The nanobody covered a largely helical patch on an NAD(P)H-dependent oxidoreductase from Actinomycetes. The patch combined an alanine-rich helix with neighboring loops and the start of the enzyme's chain.

Target sequence: MTHVHVVYAHPSEQGFTREVLGAFLSGLDEAGLTYTLSDLYAMDFRSELTRAEYERESGHRTDVPVPEDIAAEHAKLAAADVWVFLYPVWWADCPARLKGWFDRVWTVGFAYKPAGVCVARKALVLCTAGYSIADLEASGATRR

Starting nanobody: EVQLVESGGGLVQAGGSLRLSCVASGIGANLNYMAWYRQPPGNERDWVATIVYGYPAYADSVKGRFTVSRDNAKNTLYLQMNSLEPEDTATYYCWDFLNQIWGQGTLVTVSS

In silico complex, binder last:
């Protein structure tokens, strides 16, 4: 059975990106697929790579455990056949919290060398570009 | 050349318990990124539980009933299965994410 891990990064409990998440998860349920979710803002996921984390990386110290929060992310990613990243596009990129998630999660011994680690069969990016209704009306973009 | 050998399967009544073991051996063997999967008769292999540096994650269908753990001194991964149900009937496999190796599996049959 296909298992999906969803990494979601949006600070608001409302709005279009949240609606996309709800529809996507409902679609997984209807398809009989199982999933896990990392809601990075709800988790208050720490984005900053610490000195200790950097030193573990630079020394390629796979004998040193990753922090507990990172191990939890690794366990969810490793269990999944498909990884989904769902986030708004801010300044032509992903939110800083998602960038920080990559910085901290993509460790040696998991994401690369020497043994190679969990390899997702597929990765999917679902991103949204949105403005407030007032922003759209002011810009004239609503005519298209 | 890592090898994984599962054991502890058998026939058990619904509501019962079993503990499965997976012994890892060979050069490069470690238990840092391990999982349990199961394959029900005539079905695909399904994820059950993952353990990363001692931190576990569980499929919703087994959460609260199954516990994954490890004993690094014995190079052994465990799956404690409680409150077993007929739908838990499957061949159970351990999986090593780092070395990308399956064990041979151990059969669990839960009768009503």
């Amino acid at each position: 059975m296909t298992h999906v891990h969803v990494v979601y990064a949006h600070p608001s409990e409302q709005g279009f990106t949240r609606e996309v998440l709800g529809a996507f998860l409902s679609g997984l349920d209807e398809a009989g697929l199982t999933y896990t979710l990392s809601d990075l803002y709800a988790m208050d996921f720490r984005s900053e790579l610490t000195r200790a984390e950097y030193e573990r990386e630079s020394g390629h110290r796979t004998d040193v455990p990753v922090p507990e929060d990172i191990a939890a992310e690794h366990a969810k990613l490793a269990a999944a056949d498909v990884w989904v990243f769902l986030y708004p596009v801010w300044w032509a990129d992903c939110p800083a919290r998602l960038k920080g998630w990559f910085d901290r999660v993509w460790t040696v011994g998991f994401a690369y060398k020497p043994a190679g680690v969990c390899v997702a069969r597929k990765a999917l990016v679902l991103c949204t570009a949105g403005y407030s209704i007032a922003d759209l009306e002011a810009s004239g973009a609503t005519r298209r | 050349e890592v090898q994984l050998v599962e054991s502890g399967g058998g026939l058990v009544q619904a509501g019962g318990s079993l503990r499965l073991s997976c012994v890892a051996s060979g050069i490069g063997a470690n238990l840092n990124y391990m999982a349990w999967y199961r394959q029900p008769p005539g079905n695909e292999r399904d994820w059950v539980a993952t353990i990363v540096y001692g931190y576990p994650a569980y499929a919703d269908s087994v959460k609260g009933r199954f516990t994954v753990s490890r004993d690094n001194a014995k190079n052994t991964l465990y799956l404690q299965m409680n409150s077993l149900e007929p739908e838990d009937t499957a061949t159970y496999y351990c999986w090593d994410f780092l070395n990308q190796i399956w064990g041979q599996g151990t059969l669990v049959t839960v009768s009503s």

Residues are numbered sequentially along each chain, not by an antibody scheme. All structures were computed, and each reported effect rests on a model's scoring of the interface, with nothing measured.

In the starting model, the binder's CDR2 lay along the helix from target Glu68 to Ala75 and reached the loop before it. Binder Tyr33 in CDR1 hydrogen-bonded to target His74, while CDR3 met target Ala78 and Val117. Framework residues contacted target Met1, His3 and Ala79. Each mutant was compared with the reference, the best design up to that point, initially this one.

With lysine in place of binder Tyr53, predicted affinity fell sharply. The tyrosine had rested against target Pro65 and Val66 and hydrogen-bonded to Arg56 and the Thr62 backbone. The mutant could not be placed reliably on the target. A flexible, positively charged side chain may have been a poor match for a site beside an arginine.

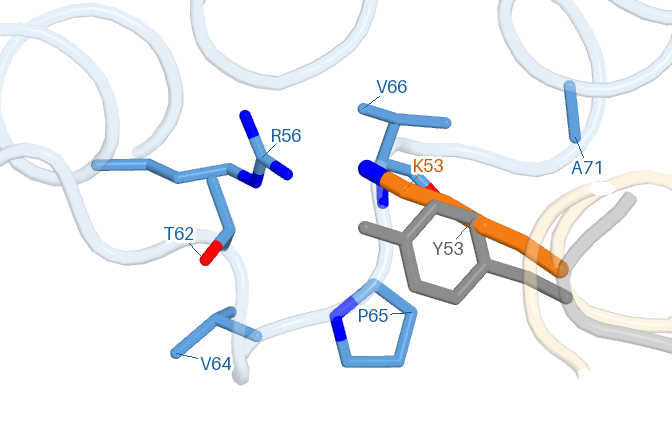
Lysine in place of Tyr53, overlaid on the reference pose near target Arg56, Thr62, Pro65 and Val66, with the old side chain gray, the new one orange and target residues blue. Each close-up shows one of several predicted models, with close polar atoms joined by dashes; some don't hold up in repeat predictions, and the text doesn't count them.

A mutant with aspartate in place of binder Gly28, arginine in place of Tyr55 and aspartate in place of Leu98 was strongly disfavored by the calculation. Gly28 had made no consistent contact, but Tyr55 had lain against target Glu68 and Ala71, and Leu98 against Val117. Putting charges at these packing positions may have been costly, though no dependable complex emerged and the effects could not be separated.

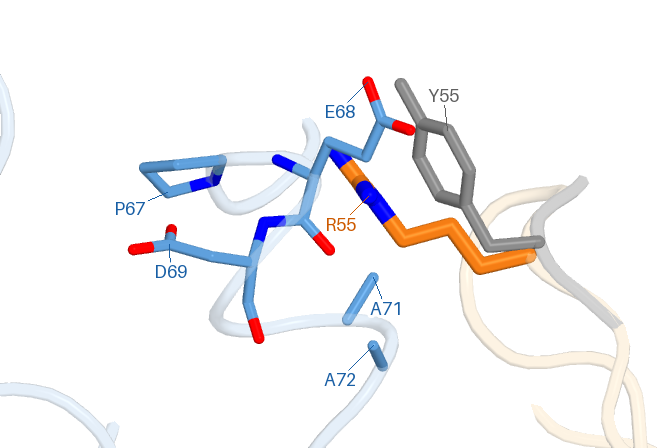
Arginine in place of Tyr55, overlaid on the reference pose beside target Glu68, Ala71 and Ala72.

Phenylalanine in place of binder Val52 was predicted to bind far worse. Valine had fitted against target Ala71, His74 and Ala75, in the middle of the helix face. The mutant's position on the target was uncertain. Alanines let a partner come close to the helix backbone, so there was probably little room for a ring.

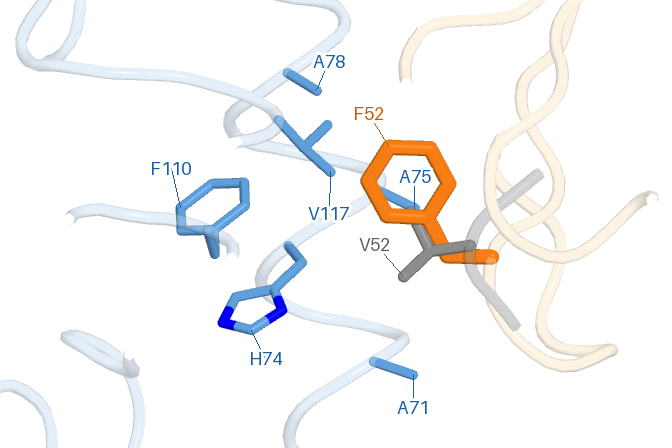
Phenylalanine in place of Val52, with target Ala71, His74 and Ala75.

Leucine in place of binder Tyr53 lowered predicted affinity steeply, and no trustworthy binding mode was found. Leucine could in principle have covered target Pro65 and Val66, but its side chain could form no hydrogen bonds. This suggested that nonpolar contact alone was insufficient at this loop.

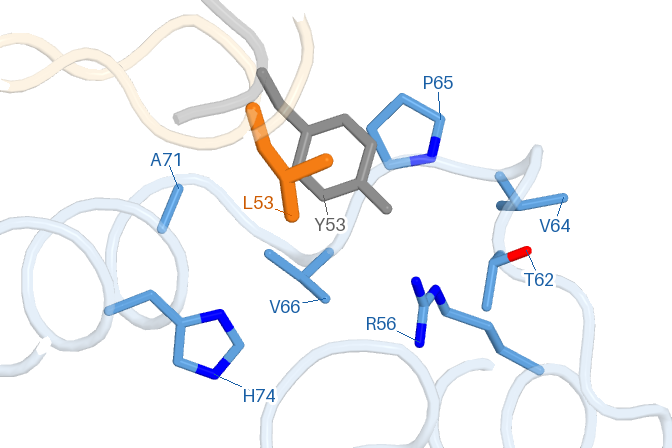
Leucine in place of Tyr53, overlaid on the reference pose near target Arg56, Pro65 and Val66.

The combination of arginine in place of binder Tyr55, leucine in place of Phe97 and aspartate in place of Leu98 was predicted to bind much worse. These replacements altered the contacts with target Glu68 and Ala71, with Ala78, and with Val117, respectively. The complex was too uncertain to interpret. Arg55 and Asp98 had already appeared together in a disfavored mutant, so little could be learned about Leu97.

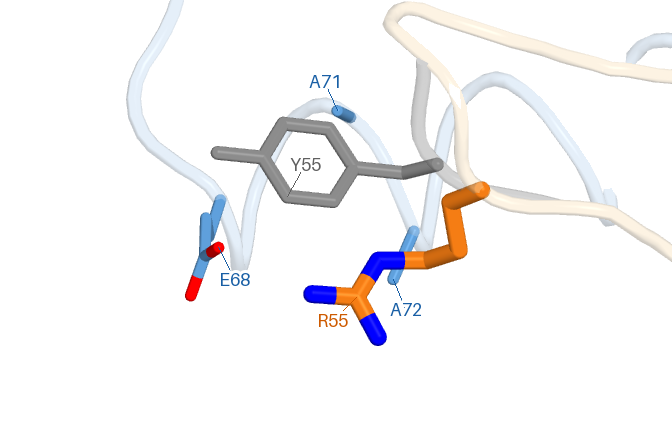
Arginine in place of Tyr55, with target Glu68, Ala71 and Ala72.

Tryptophan in place of binder Phe97 was favored by the calculation. Phenylalanine had lain against target Ala78, and the larger indole kept that contact while extending to Phe110 and Val119. The gain plausibly came from covering more of this nonpolar patch. The Trp97 mutant became the reference.

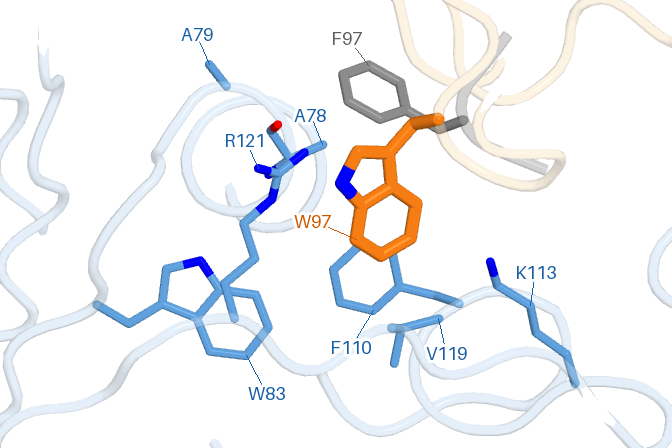
Tryptophan in place of Phe97, with target Ala78, Phe110 and Val119.

Predicted affinity fell a long way with leucine in place of binder Val52. The model no longer settled on a reliable complex. Leucine is as nonpolar as valine but longer, so this result, like that for phenylalanine, pointed to tight space against target Ala71, His74 and Ala75.

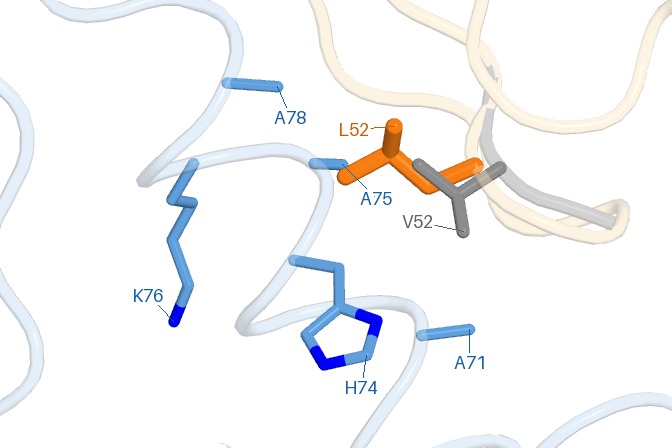
Leucine in place of Val52, overlaid on the reference pose by target Ala71, His74 and Ala75.

Arginine in place of binder Tyr55, now tested alone, was heavily disfavored by the calculation. Tyrosine had lain against target Glu68 and Ala71, and a salt bridge to the glutamate might have seemed attractive, yet no credible complex resulted. Exposed charge pairs often gain little, and the long side chain may have fitted the helix poorly. This replacement could have been enough to explain both earlier mutants that contained it.

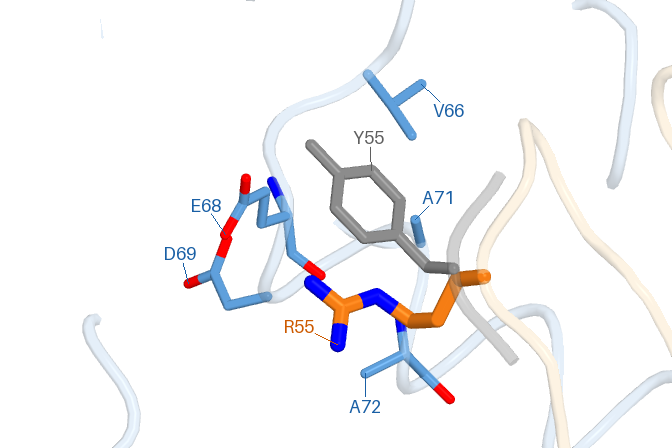
Arginine in place of Tyr55, with target Glu68, Asp69, Ala71 and Ala72.

Serine in place of binder Tyr55 left predicted affinity about unchanged. Serine hydrogen-bonded to the backbone of target Glu68 and sat against Ala71 and Ala72, while binder Ala57 came into contact with target Ala75. However, binder Tyr53 lost its hydrogen bonds to target Arg56 and Thr62. Gains and losses appeared to cancel, indicating that a ring was not essential at position 55. The reference kept Tyr55.

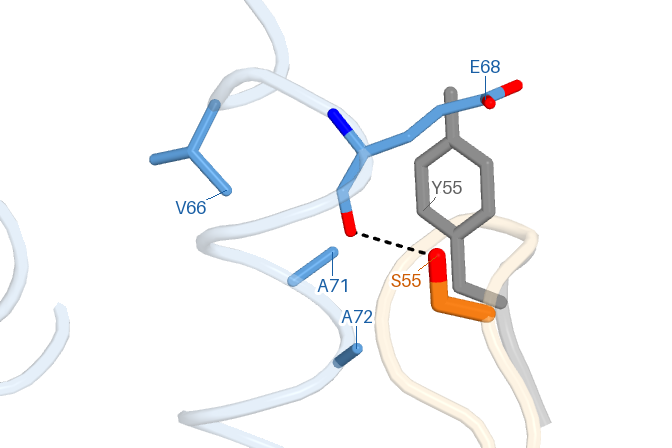
Serine in place of Tyr55, with target Glu68, Ala71 and Ala72.

With alanine in place of binder Trp97, the nanobody was predicted to bind worse. The indole had covered target Ala78, Phe110 and Val119, whereas the methyl group only grazed Ala78, Val117 and Cys118. The complex survived in the model, but this position evidently benefited from a large side chain.

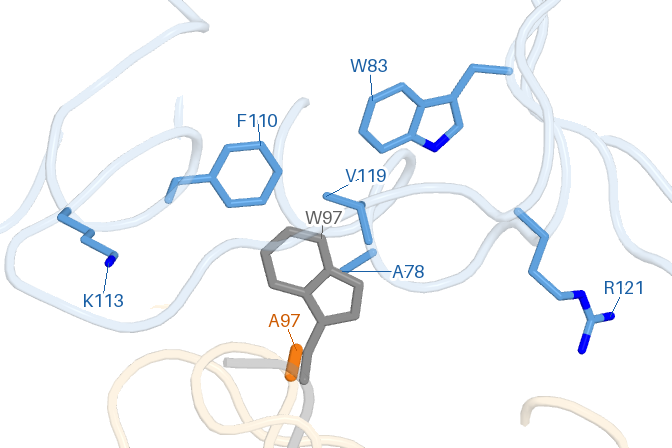
Alanine in place of Trp97, with target Ala78, Phe110 and Val119.

Glutamate in place of binder Asn32, histidine in place of Tyr53 and threonine in place of Leu98 together caused a large fall in predicted affinity. In the reference, Asn32 had only brushed target Thr62, Tyr53 had gripped the same loop, and the Leu98 backbone had hydrogen-bonded to target Lys113. The mutant gave no reliable arrangement. Given the earlier results, position 53 was a possible cause, but it was not isolated.

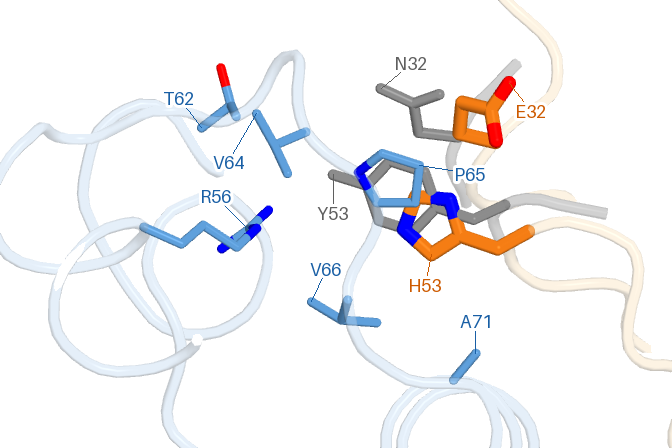
Histidine in place of Tyr53 and glutamate in place of Asn32, with target Arg56, Thr62, Pro65 and Val66.

A mutant carrying leucine in place of binder Tyr55, aspartate in place of Ala57 and lysine in place of Leu98 was predicted to bind far worse. Its placement on the target was unresolved. It had lost the ring beside target Glu68 and Ala71, and gained a carboxylate where Ala57 had lightly touched target Ala75. A charge against that methyl group could have been unfavorable, although either of the other replacements might have been responsible.

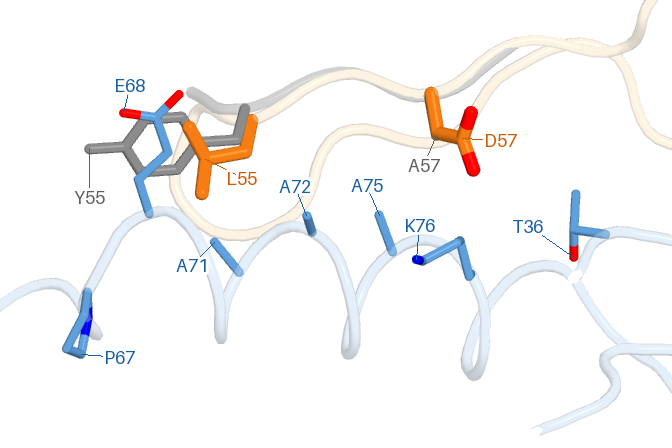
Leucine in place of Tyr55 and aspartate in place of Ala57, overlaid on the reference pose near target Glu68, Ala71, Ala75 and Lys76.

The calculation strongly disfavored arginine in place of binder Tyr33 combined with glycine in place of both Tyr53 and Gln100. Tyr33 had hydrogen-bonded to target His74 and lain against it and Phe110, while Gln100 had scarcely reached target Arg121. No dependable complex was obtained. Removing both well-connected tyrosines was a likely cause, though their shares remained unknown.

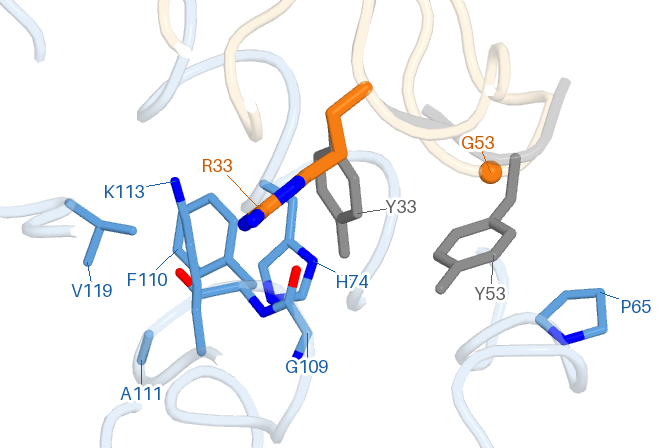
Arginine in place of Tyr33 and glycine in place of Tyr53, overlaid on the reference pose near target Pro65, His74 and Phe110.

Leucine in place of binder Tyr53, repeated on the Trp97 reference, again sent predicted affinity far down. The binding mode was once more uncertain. The added contact in CDR3 apparently could not make up for exchanging the tyrosine for a purely nonpolar side chain at the target's loop.

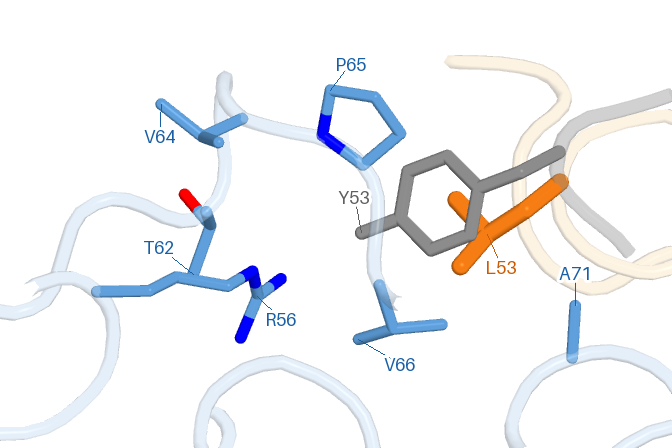
Leucine in place of Tyr53, with target Arg56, Thr62, Pro65 and Val66.

With leucine in place of binder Ala57, predicted affinity rose sharply. Alanine had hardly reached target Ala75, whereas leucine settled against both Ala75 and Lys76. It probably filled a gap beside the helix, where the hydrocarbon stem of a lysine can serve as a nonpolar surface. This mutant, carrying Leu57 and Trp97, became the reference.

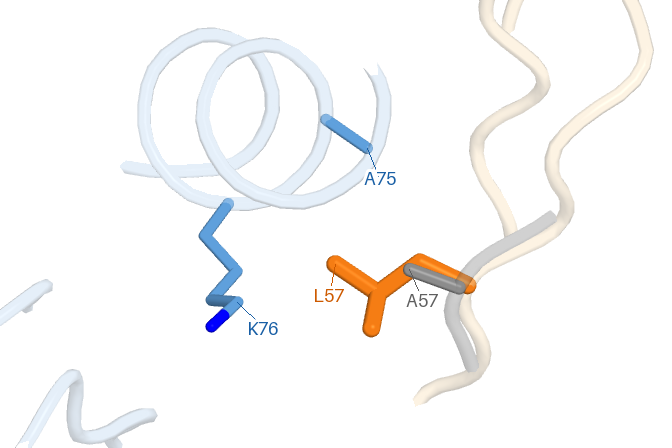
Leucine in place of Ala57, with target Ala75 and Lys76.

Aspartate in place of binder Gly28, glutamine in place of Tyr53 and tyrosine in place of Trp97 together gave a mutant predicted to bind better. Like glycine, Asp28 made no lasting contact. Gln53 stayed against target Pro65 and hydrogen-bonded to the Val66 backbone, giving up the tyrosine's bonds to Arg56 and Thr62. Tyr97 lay against target Ala78 and Val117, without the Phe110 contact or the Ala78 backbone hydrogen bond that Trp97 had made in the reference. Binder Tyr55 also lost contact with target Ala71.

These contacts did not readily explain the gain, and no single replacement could be credited. They did suggest that a neutral amide could serve at position 53 in this setting. All three replacements were kept.

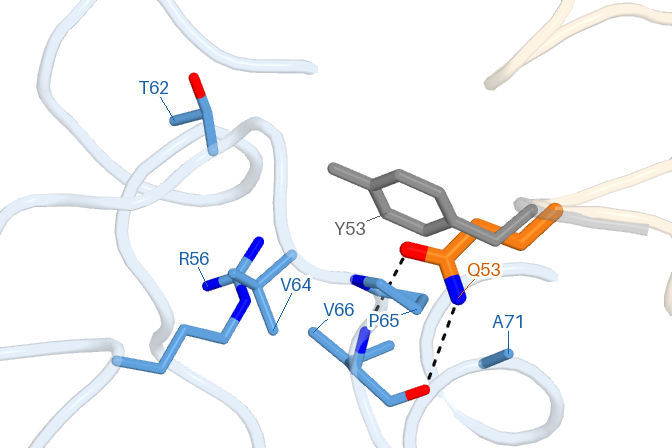
Glutamine in place of Tyr53, with target Arg56, Thr62, Pro65 and Val66.

That mutant was the best design overall, with a confidently modelled interface and a predicted affinity far above the starting nanobody's. It differed from the start by Asp28, Gln53, Leu57 and Tyr97.

Final nanobody: EVQLVESGGGLVQAGGSLRLSCVASGIDANLNYMAWYRQPPGNERDWVATIVQGYPLYADSVKGRFTVSRDNAKNTLYLQMNSLEPEDTATYYCWDYLNQIWGQGTLVTVSS

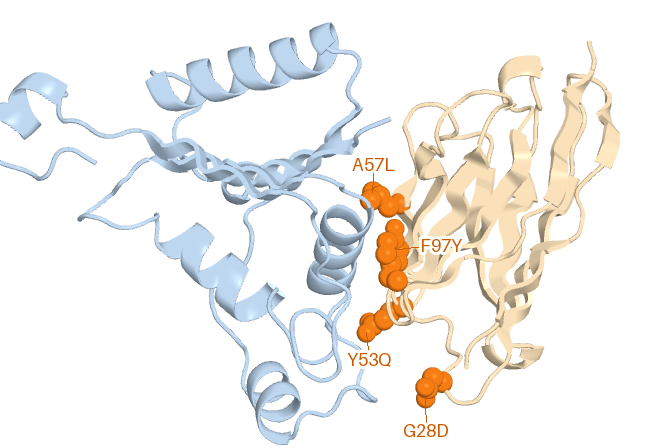
The final complex, with the target pale blue, the binder pale orange and side chains that differ from the start as orange spheres.

For this target, the predictions favored close, mostly nonpolar coverage of the helix, with side chains sized to each position. Binder position 52 suited a compact valine against target Ala71, His74 and Ala75, while position 57 benefited from leucine reaching Ala75 and Lys76. Position 97 suited a large aromatic residue over target Ala78. Position 53 accepted a neutral, hydrogen-bonding side chain beside target Pro65 and Val66, either tyrosine or, with accompanying replacements, glutamine. Position 55 accepted tyrosine or serine.

The final interface also retained binder Tyr33 at target His74 and Phe110, Leu98 at Val117, Thr50 at Ala75, Trp47 at His3 and Ala79, and Asp46 at the Met1 backbone, although none was varied alone. The predictions argued against extra bulk at binder position 52, lysine or leucine at 53, arginine at 55 and alanine at 97.